# Substitutions in a minibinder against a Nitrosomonas Hpt domain-containing protein

The target was an Hpt domain-containing protein from Nitrosomonas.

Target sequence: MTHGITQPDTTHEPADHSVLNQDQLASIRGLDPLNGNELVERILQVFLDTSVDLVRQIEQAEKSNDAESLYHAAHALKSSSANIGAENLAAIAKKLEHCGRSGEVAQIKQLLDALQQHYQRVTTEIKKLLNQS

Starting binder sequence: SREEEETKLFLKDQFKFAAAILAQLLRDKSDKTRNEAIQKLRDQEPEMSREYIEKQMKPFAFFKPVLRYILKLVKAA

Structure prediction before any mutation:
Amino acid sequence: MTHGITQPDTTHEPADHSVLNQDQLASIRGLDPLNGNELVERILQVFLDTSVDLVRQIEQAEKSNDAESLYHAAHALKSSSANIGAENLAAIAKKLEHCGRSGEVAQIKQLLDALQQHYQRVTTEIKKLLNQS
Amino acid sequence: SREEEETKLFLKDQFKFAAAILAQLLRDKSDKTRNEAIQKLRDQEPEMSREYIEKQMKPFAFFKPVLRYILKLVKAA
């Protein structure tokens, strides 16, 4: 009779500090000395709630060649990403914002591929943190 | 101007985060008190926009000026 192999619970994986800047999260946590973790979770949830529509707007703006919509949605995502310390995502959003401002279209498809990859990393890390509460 | 328009967009997006912080810090107050504080935060958007432009703040530095208004509202409540 063989025993099954017990796998470690992935809910204890170390945070990937390259995804969310921990100094930024610590600054948010420090605003509420008694419930700082709850505040961080609330801010991360605000990002999840608002960012999905921004990413969709960026993708739709590329499909419709709408530089002004691209500019506005990318600007909002850059700011939201910066709030939670998602610096790589913010940098990609900044480049997309520039494309919308300048009307330059050559890099947009490559930037959308990078956007999706980094956005998935950010949402995955956030969901891990929210599940630990 | 374009700089002013960009700053208005930045502060509009920051409002949701600022309101979430304010609501959490006032969690032990009545709904009326929290809603009044959030409305005061919204009423400050034009002044916060002007201050942000005047100080030419970077996105990663936004937290300090917004935080000052949040802490002022928490103290007043």

All structures and effects on binding described here were computed predictions rather than measurements.

## Step 1: Gln24 to Met and Leu67 to Arg

The predicted consequence of changing Gln24 to Met and Leu67 to Arg was much weaker binding. In binder helix 1, Gln24 had hydrogen-bonded to target Asp32, while Leu67 in helix 3 had rested on target Leu31. The variant could not be placed reliably, so its contacts were unknown, though a charge would plausibly suit Leu31 poorly. The starting design remained the current lead.

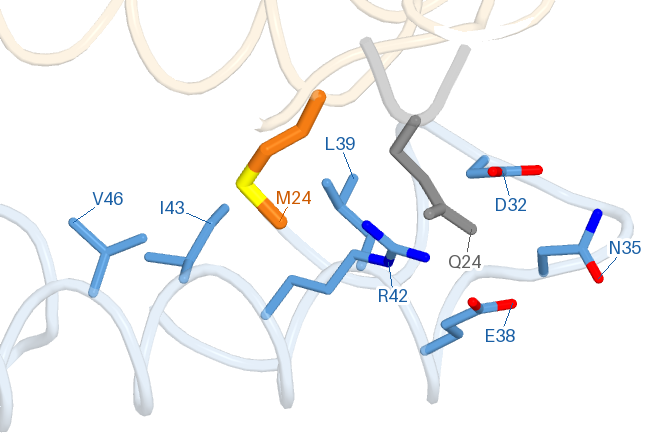
Binder Gln24 to Met, with the old side chain in gray, the new in orange, and target residues including Asp32, Leu39 and Arg42 in blue. Throughout, dashed lines are the polar contacts of just the one model drawn; the text counts only contacts that most of the models share.

## Step 2: Arg2 to Leu and Arg27 to Lys

As far as predicted binding went, Arg2 to Leu with Arg27 to Lys was highly beneficial, and both were carried forward. Binder Arg2 had sat against target Arg101, and leucine, which only grazed it, presumably relieved that repulsion. In the binder's loop, Arg27 had formed a salt bridge with target Asp32, whereas Lys27 lay near the like charge of target Arg42, hardly an obvious gain. The binder also shifted, its Asp13 and Gln14 gaining hydrogen bonds to target His75 and Ser79, respectively. Neither substitution could be credited alone.

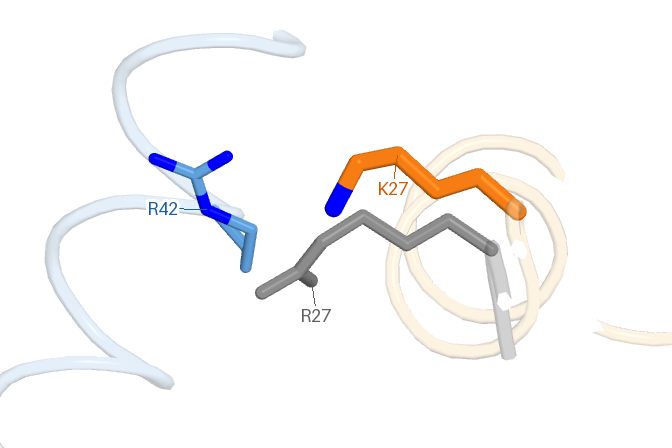
Binder Arg27 to Lys beside target Arg42, with the old binder superposed on the new pose.

## Step 3: Phe17 to Tyr and Phe63 to Pro

The takeaway for Phe17 to Tyr and Phe63 to Pro was that modelled binding deteriorated sharply, and both were dropped. Binder Phe17 had nestled among target Ile43, Val46, Phe47, Ser80 and Asn83; tyrosine kept all but Asn83, in a different pose. Binder Phe63 had covered target Ile28, Ile43 and Asn83, whereas proline made no lasting contact. A hydroxyl in a largely nonpolar pocket, a proline in helix 3, or both could have been responsible.

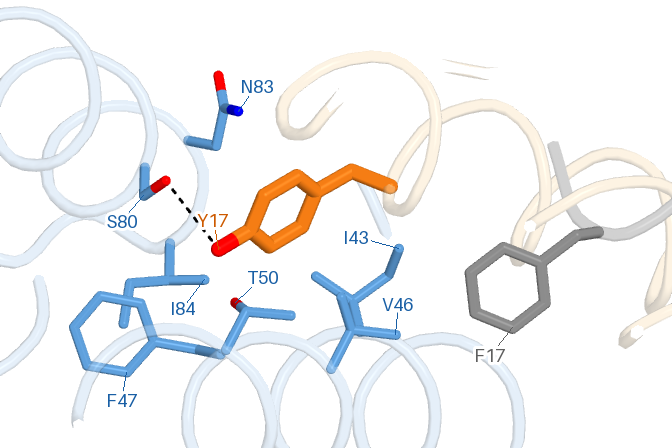
Binder Phe17 to Tyr among target Ile43, Val46, Phe47 and Ser80, with the old binder superposed on the new pose.

## Step 4: Phe17 to Asn and Gln24 to Asp

With Phe17 to Asn and Gln24 to Asp, predicted binding moved steeply downward, so the current lead stood. Binder Phe17 had filled its pocket and binder Gln24 had lain against target Arg42 and Val46, but the variant had no dependable pose. Taking a large ring out of a hydrophobic site seemed the likelier cause, although the aspartate was never tested separately.

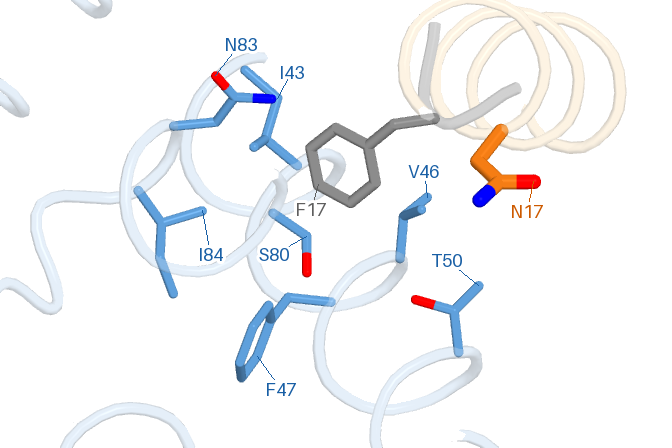
Binder Phe17 to Asn near target Ile43, Val46 and Phe47, with the variant superposed on the earlier pose.

## Step 5: Gln14 to Arg and Leu71 to Glu

Changing Gln14 to Arg and Leu71 to Glu greatly weakened computed binding, and neither was kept. Binder Gln14 had hydrogen-bonded to target Ser79 and Asn83; arginine retained only the Asn83 bond. Binder Leu71 had leaned on target Leu31 and Leu39, while glutamate merely brushed Leu31, as might be expected of a carboxylate facing leucines. The pose also shifted, separating binder Phe17 from target Val46.

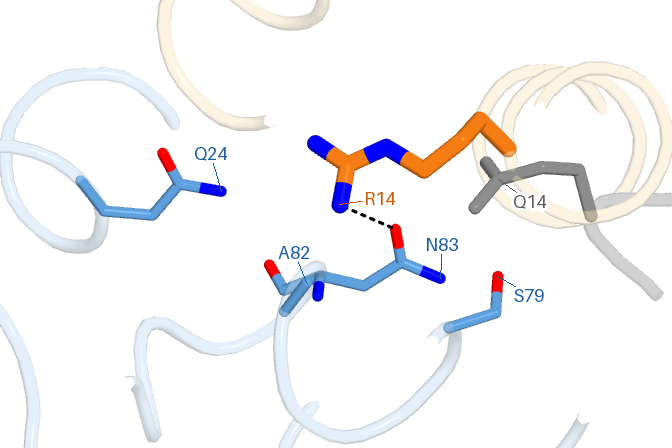
Binder Gln14 to Arg near target Ser79, Ala82 and Asn83.

## Step 6: Asp13 to Glu and Phe63 to Gln

For predicted binding, Asp13 to Glu with Phe63 to Gln was about neutral, leaving the current lead unchanged. Binder Glu13 still met target Ala76 but lacked aspartate's hydrogen bond to target His75. Binder Gln63 gave up target Ile43 but stayed on Ile28 and hydrogen-bonded to the target's Gln24 and Asn83 backbone. These new polar contacts may have offset the losses.

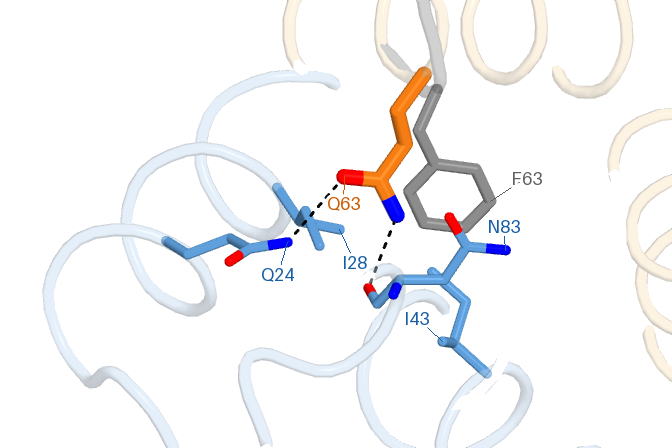
Binder Phe63 to Gln among target Gln24, Ile28, Ile43 and Asn83.

## Step 7: Leu9 to Glu and Gln24 to Met

The upshot of Leu9 to Glu and Gln24 to Met was that modelled binding held steady, and neither was adopted. Like leucine, binder Glu9 lay against target Tyr71 and His75, and it turned the His72 contact into a hydrogen bond. Binder Met24 kept target Arg42 and Val46 and added Gln45. This tolerance of methionine cast suspicion on binder Arg67 in step 1, although the pose had since moved.

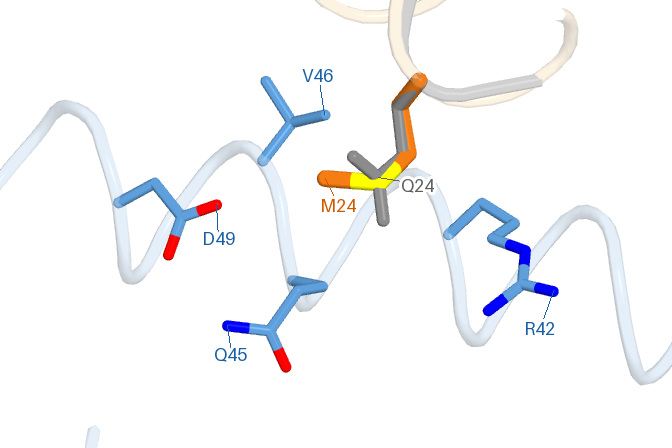
Binder Gln24 to Met beside target Arg42, Gln45 and Val46.

## Step 8: Asp13 to Val and Gln14 to Ser

For Asp13 to Val with Gln14 to Ser, the direction of predicted binding was sharply downward, and the pair was discarded. The old side chains had hydrogen-bonded to target His75, Ser79 and Asn83. In a shifted pose, binder Val13 touched target Thr50 instead, and binder Ser14 found no stable partner. Valine's side chain cannot form such bonds, and serine was perhaps too short.

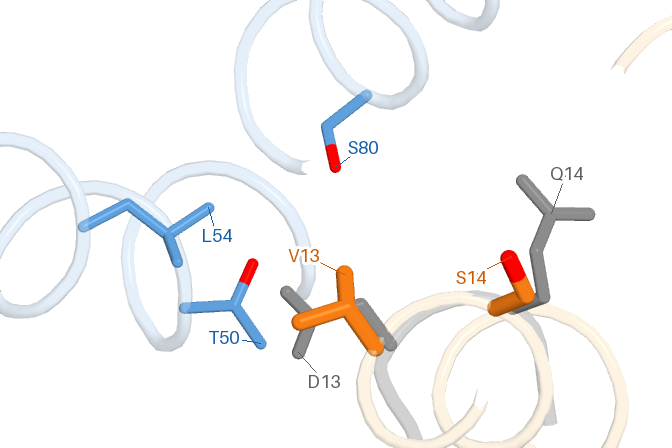
Binder Asp13 to Val and Gln14 to Ser with target Thr50, Leu54 and Ser80, the old binder superposed on the new pose.

## Step 9: Asp13 to Asn and Gln14 to Leu

The consequence of Asp13 to Asn and Gln14 to Leu was weaker predicted binding, so the current lead stayed. Binder Asn13 kept target Ala76 but lost His75, and binder Leu14 only skimmed target Asn83, without glutamine's two hydrogen bonds. Since losing the His75 bond had been tolerated in step 6, the missing charge at position 13 or the missing amide at 14 may have mattered more.

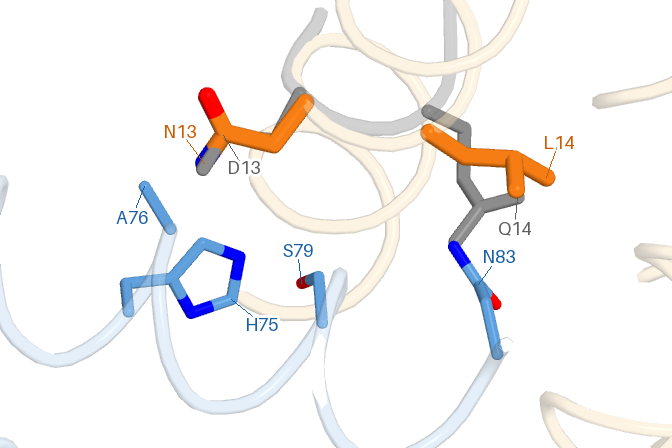
Binder Asp13 to Asn and Gln14 to Leu facing target His75, Ala76, Ser79 and Asn83.

## Step 10: Gln24 to Asn and Pro65 to Leu

In terms of computed binding, Gln24 to Asn with Pro65 to Leu was beneficial, and this variant became the current lead. Binder Asn24 kept glutamine's contacts with target Arg42 and Val46 while adding hydrogen bonds to Arg42, one involving backbone. Neither residue at binder position 65 consistently touched the target, but removing proline may have steadied helix 3, where Phe60 gained contact with target Ser27. Either substitution could have supplied the gain.

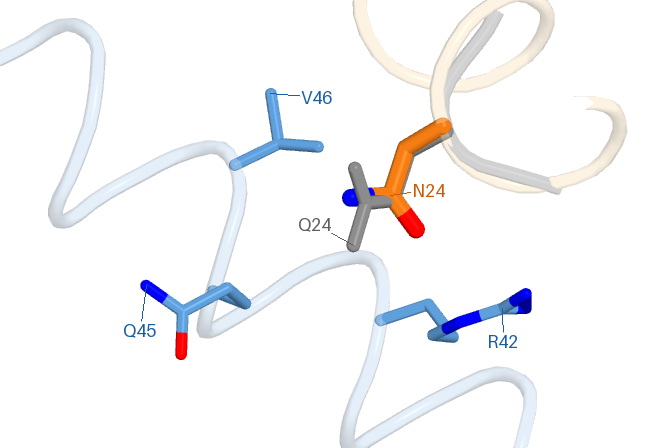
Binder Gln24 to Asn beside target Arg42, Gln45 and Val46.

## Step 11: Asp13 to Lys and Phe60 to Val

The message from Asp13 to Lys and Phe60 to Val was that predicted binding deteriorated badly, and both were rejected. Binder Asp13 had hydrogen-bonded to target His75 and the Ala76 backbone, and binder Phe60 had spanned target Gln24, Ser27 and Ile28. Neither replacement held a contact, so charge reversal and a smaller side chain apparently loosened two patches at once.

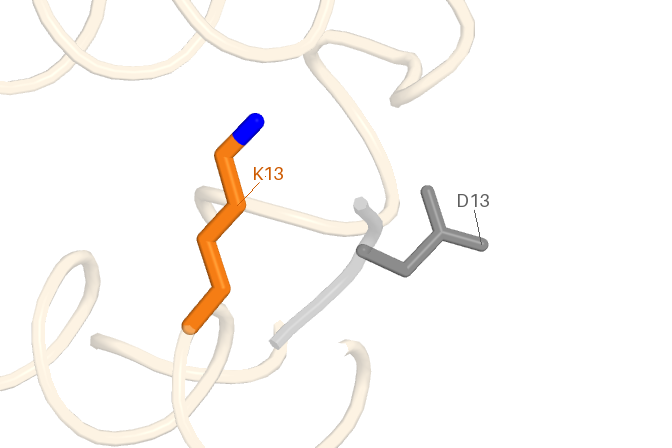
Binder Asp13 to Lys, with the old binder superposed on the new pose and no target residue near enough to draw.

## Step 12: Leu9 to Thr and Arg68 to Leu

Leu9 to Thr with Arg68 to Leu moved modelled binding in no clear direction, and the current lead was retained. Binder Thr9 kept target His75 but let go of Tyr71 and His72, suggesting that those contacts were dispensable. Binder Leu68 rested on target Leu31 as arginine had, so that contact probably did not need a charge.

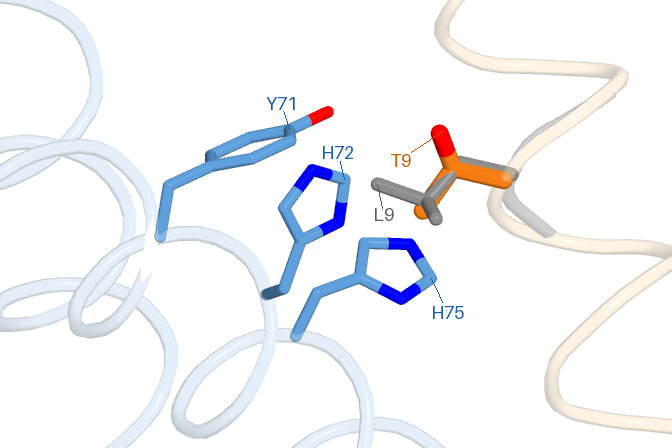
Binder Leu9 to Thr near target Tyr71, His72 and His75.

## Step 13: Lys27 to Tyr and Arg68 to Ala

Changing Lys27 to Tyr and Arg68 to Ala resulted in far weaker predicted binding, and neither was carried forward. Binder Lys27 had been near target Arg42, and binder Arg68 against target Leu31. Although a like-charge pairing was gone, no trustworthy pose emerged, so contacts could not explain the result. Alanine may have been too small to cover Leu31, or tyrosine may have suited the loop poorly.

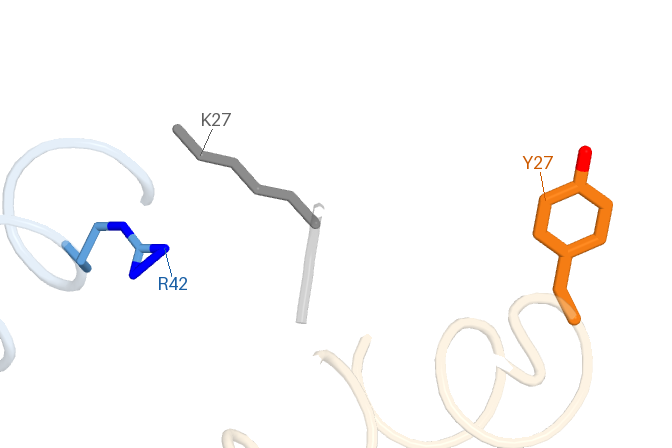
Binder Lys27 to Tyr near target Arg42, with the variant superposed on the earlier pose.

## Step 14: Gln14 to Arg and Phe63 to Val

As far as expected binding went, Gln14 to Arg with Phe63 to Val was strongly detrimental, and both were set aside. Binder Arg14 again kept the hydrogen bond to target Asn83 and lost the one to Ser79. Binder Val63 touched target Asn83 but, unlike phenylalanine, missed Ile43. Arginine's bulk and charge were plausible causes, as was valine's short reach without the compensating bonds glutamine had made there.

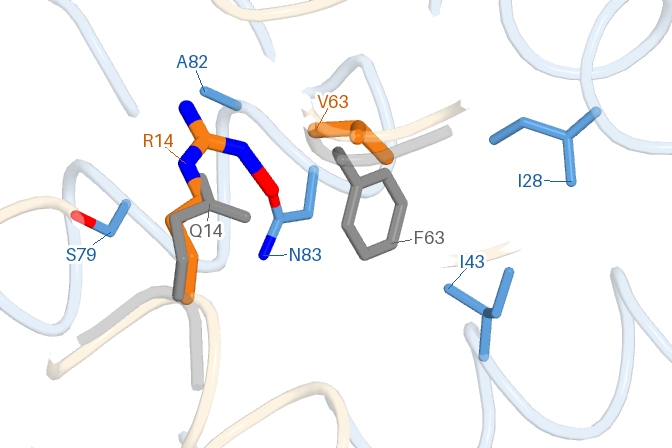
Binder Gln14 to Arg and Phe63 to Val with target Ile28, Ile43, Ser79 and Asn83.

## Step 15: Leu9 to His and Gln14 to Asn

The takeaway for Leu9 to His and Gln14 to Asn was that computed binding held roughly steady, and the current lead stood. Binder His9 kept target Tyr71 and His75 but lost His72. Binder Asn14 only grazed target Ser79 and Asn83, so glutamine's hydrogen bonds were apparently not essential. A neutral amide may simply have suited this polar patch.

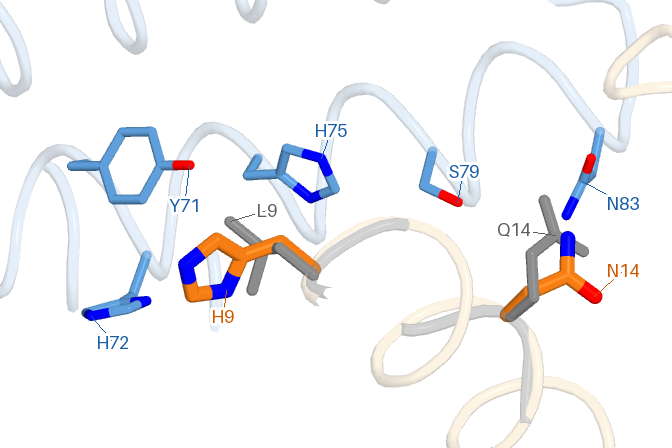
Binder Leu9 to His and Gln14 to Asn with target Tyr71, His75, Ser79 and Asn83.

## Step 16: Phe60 to His and Lys64 to Gln

On balance, Phe60 to His with Lys64 to Gln left predicted binding about level, and neither was kept. Binder His60 retained target Gln24 but lost Ser27 and Ile28. Binder Gln64 stayed on target Leu31 without lysine's hydrogen bond to Ser27. The contacts with Ser27 therefore seemed to contribute little.

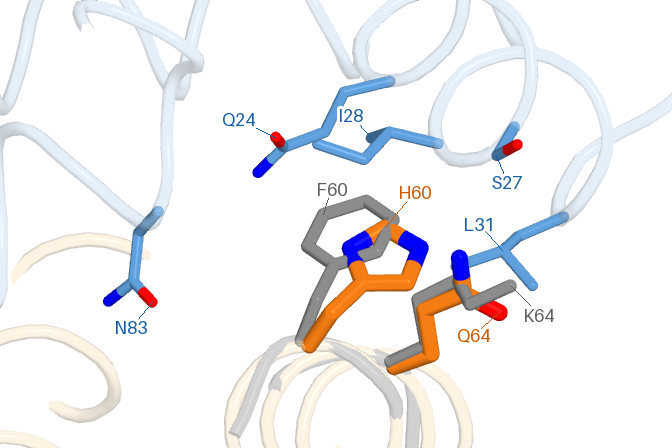
Binder Phe60 to His and Lys64 to Gln with target Gln24, Ser27, Ile28 and Leu31.

## The resulting design and what the target wants

The best design carried Arg2 to Leu, Gln24 to Asn, Arg27 to Lys and Pro65 to Leu. It was predicted to bind far better than the starting design, through a confidently modelled interface.

Final binder sequence: SLEEEETKLFLKDQFKFAAAILANLLKDKSDKTRNEAIQKLRDQEPEMSREYIEKQMKPFAFFKLVLRYILKLVKAA

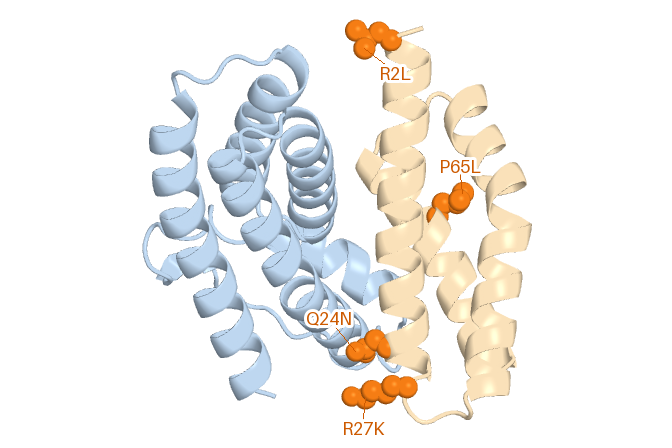
The final complex, with the target in pale blue, the binder in pale orange and the substituted side chains as orange spheres.

Because substitutions came in pairs, preferences at single positions remained inferences. On binder helix 1, the predictions favored phenylalanine at 17, in the pocket lined by target Ile43, Val46 and Phe47. Around it they favored an acidic residue at 13 near target His75 and Ala76, a neutral amide at 14 facing target Ser79 and Asn83, and asparagine at 24 against target Arg42.

On binder helix 3, they favored leucines at 67 and 71 over the hydrophobic patch around target Leu31, phenylalanine or glutamine at 63, and a side chain at 68 long enough to reach Leu31. Binder position 9 was permissive, and 60 and 64 accepted histidine and glutamine.

The predictions argued against charges at binder positions 67 and 71, positive residues at 13 and 14 or beside target Arg101, added polarity at 17, and proline within helix 3.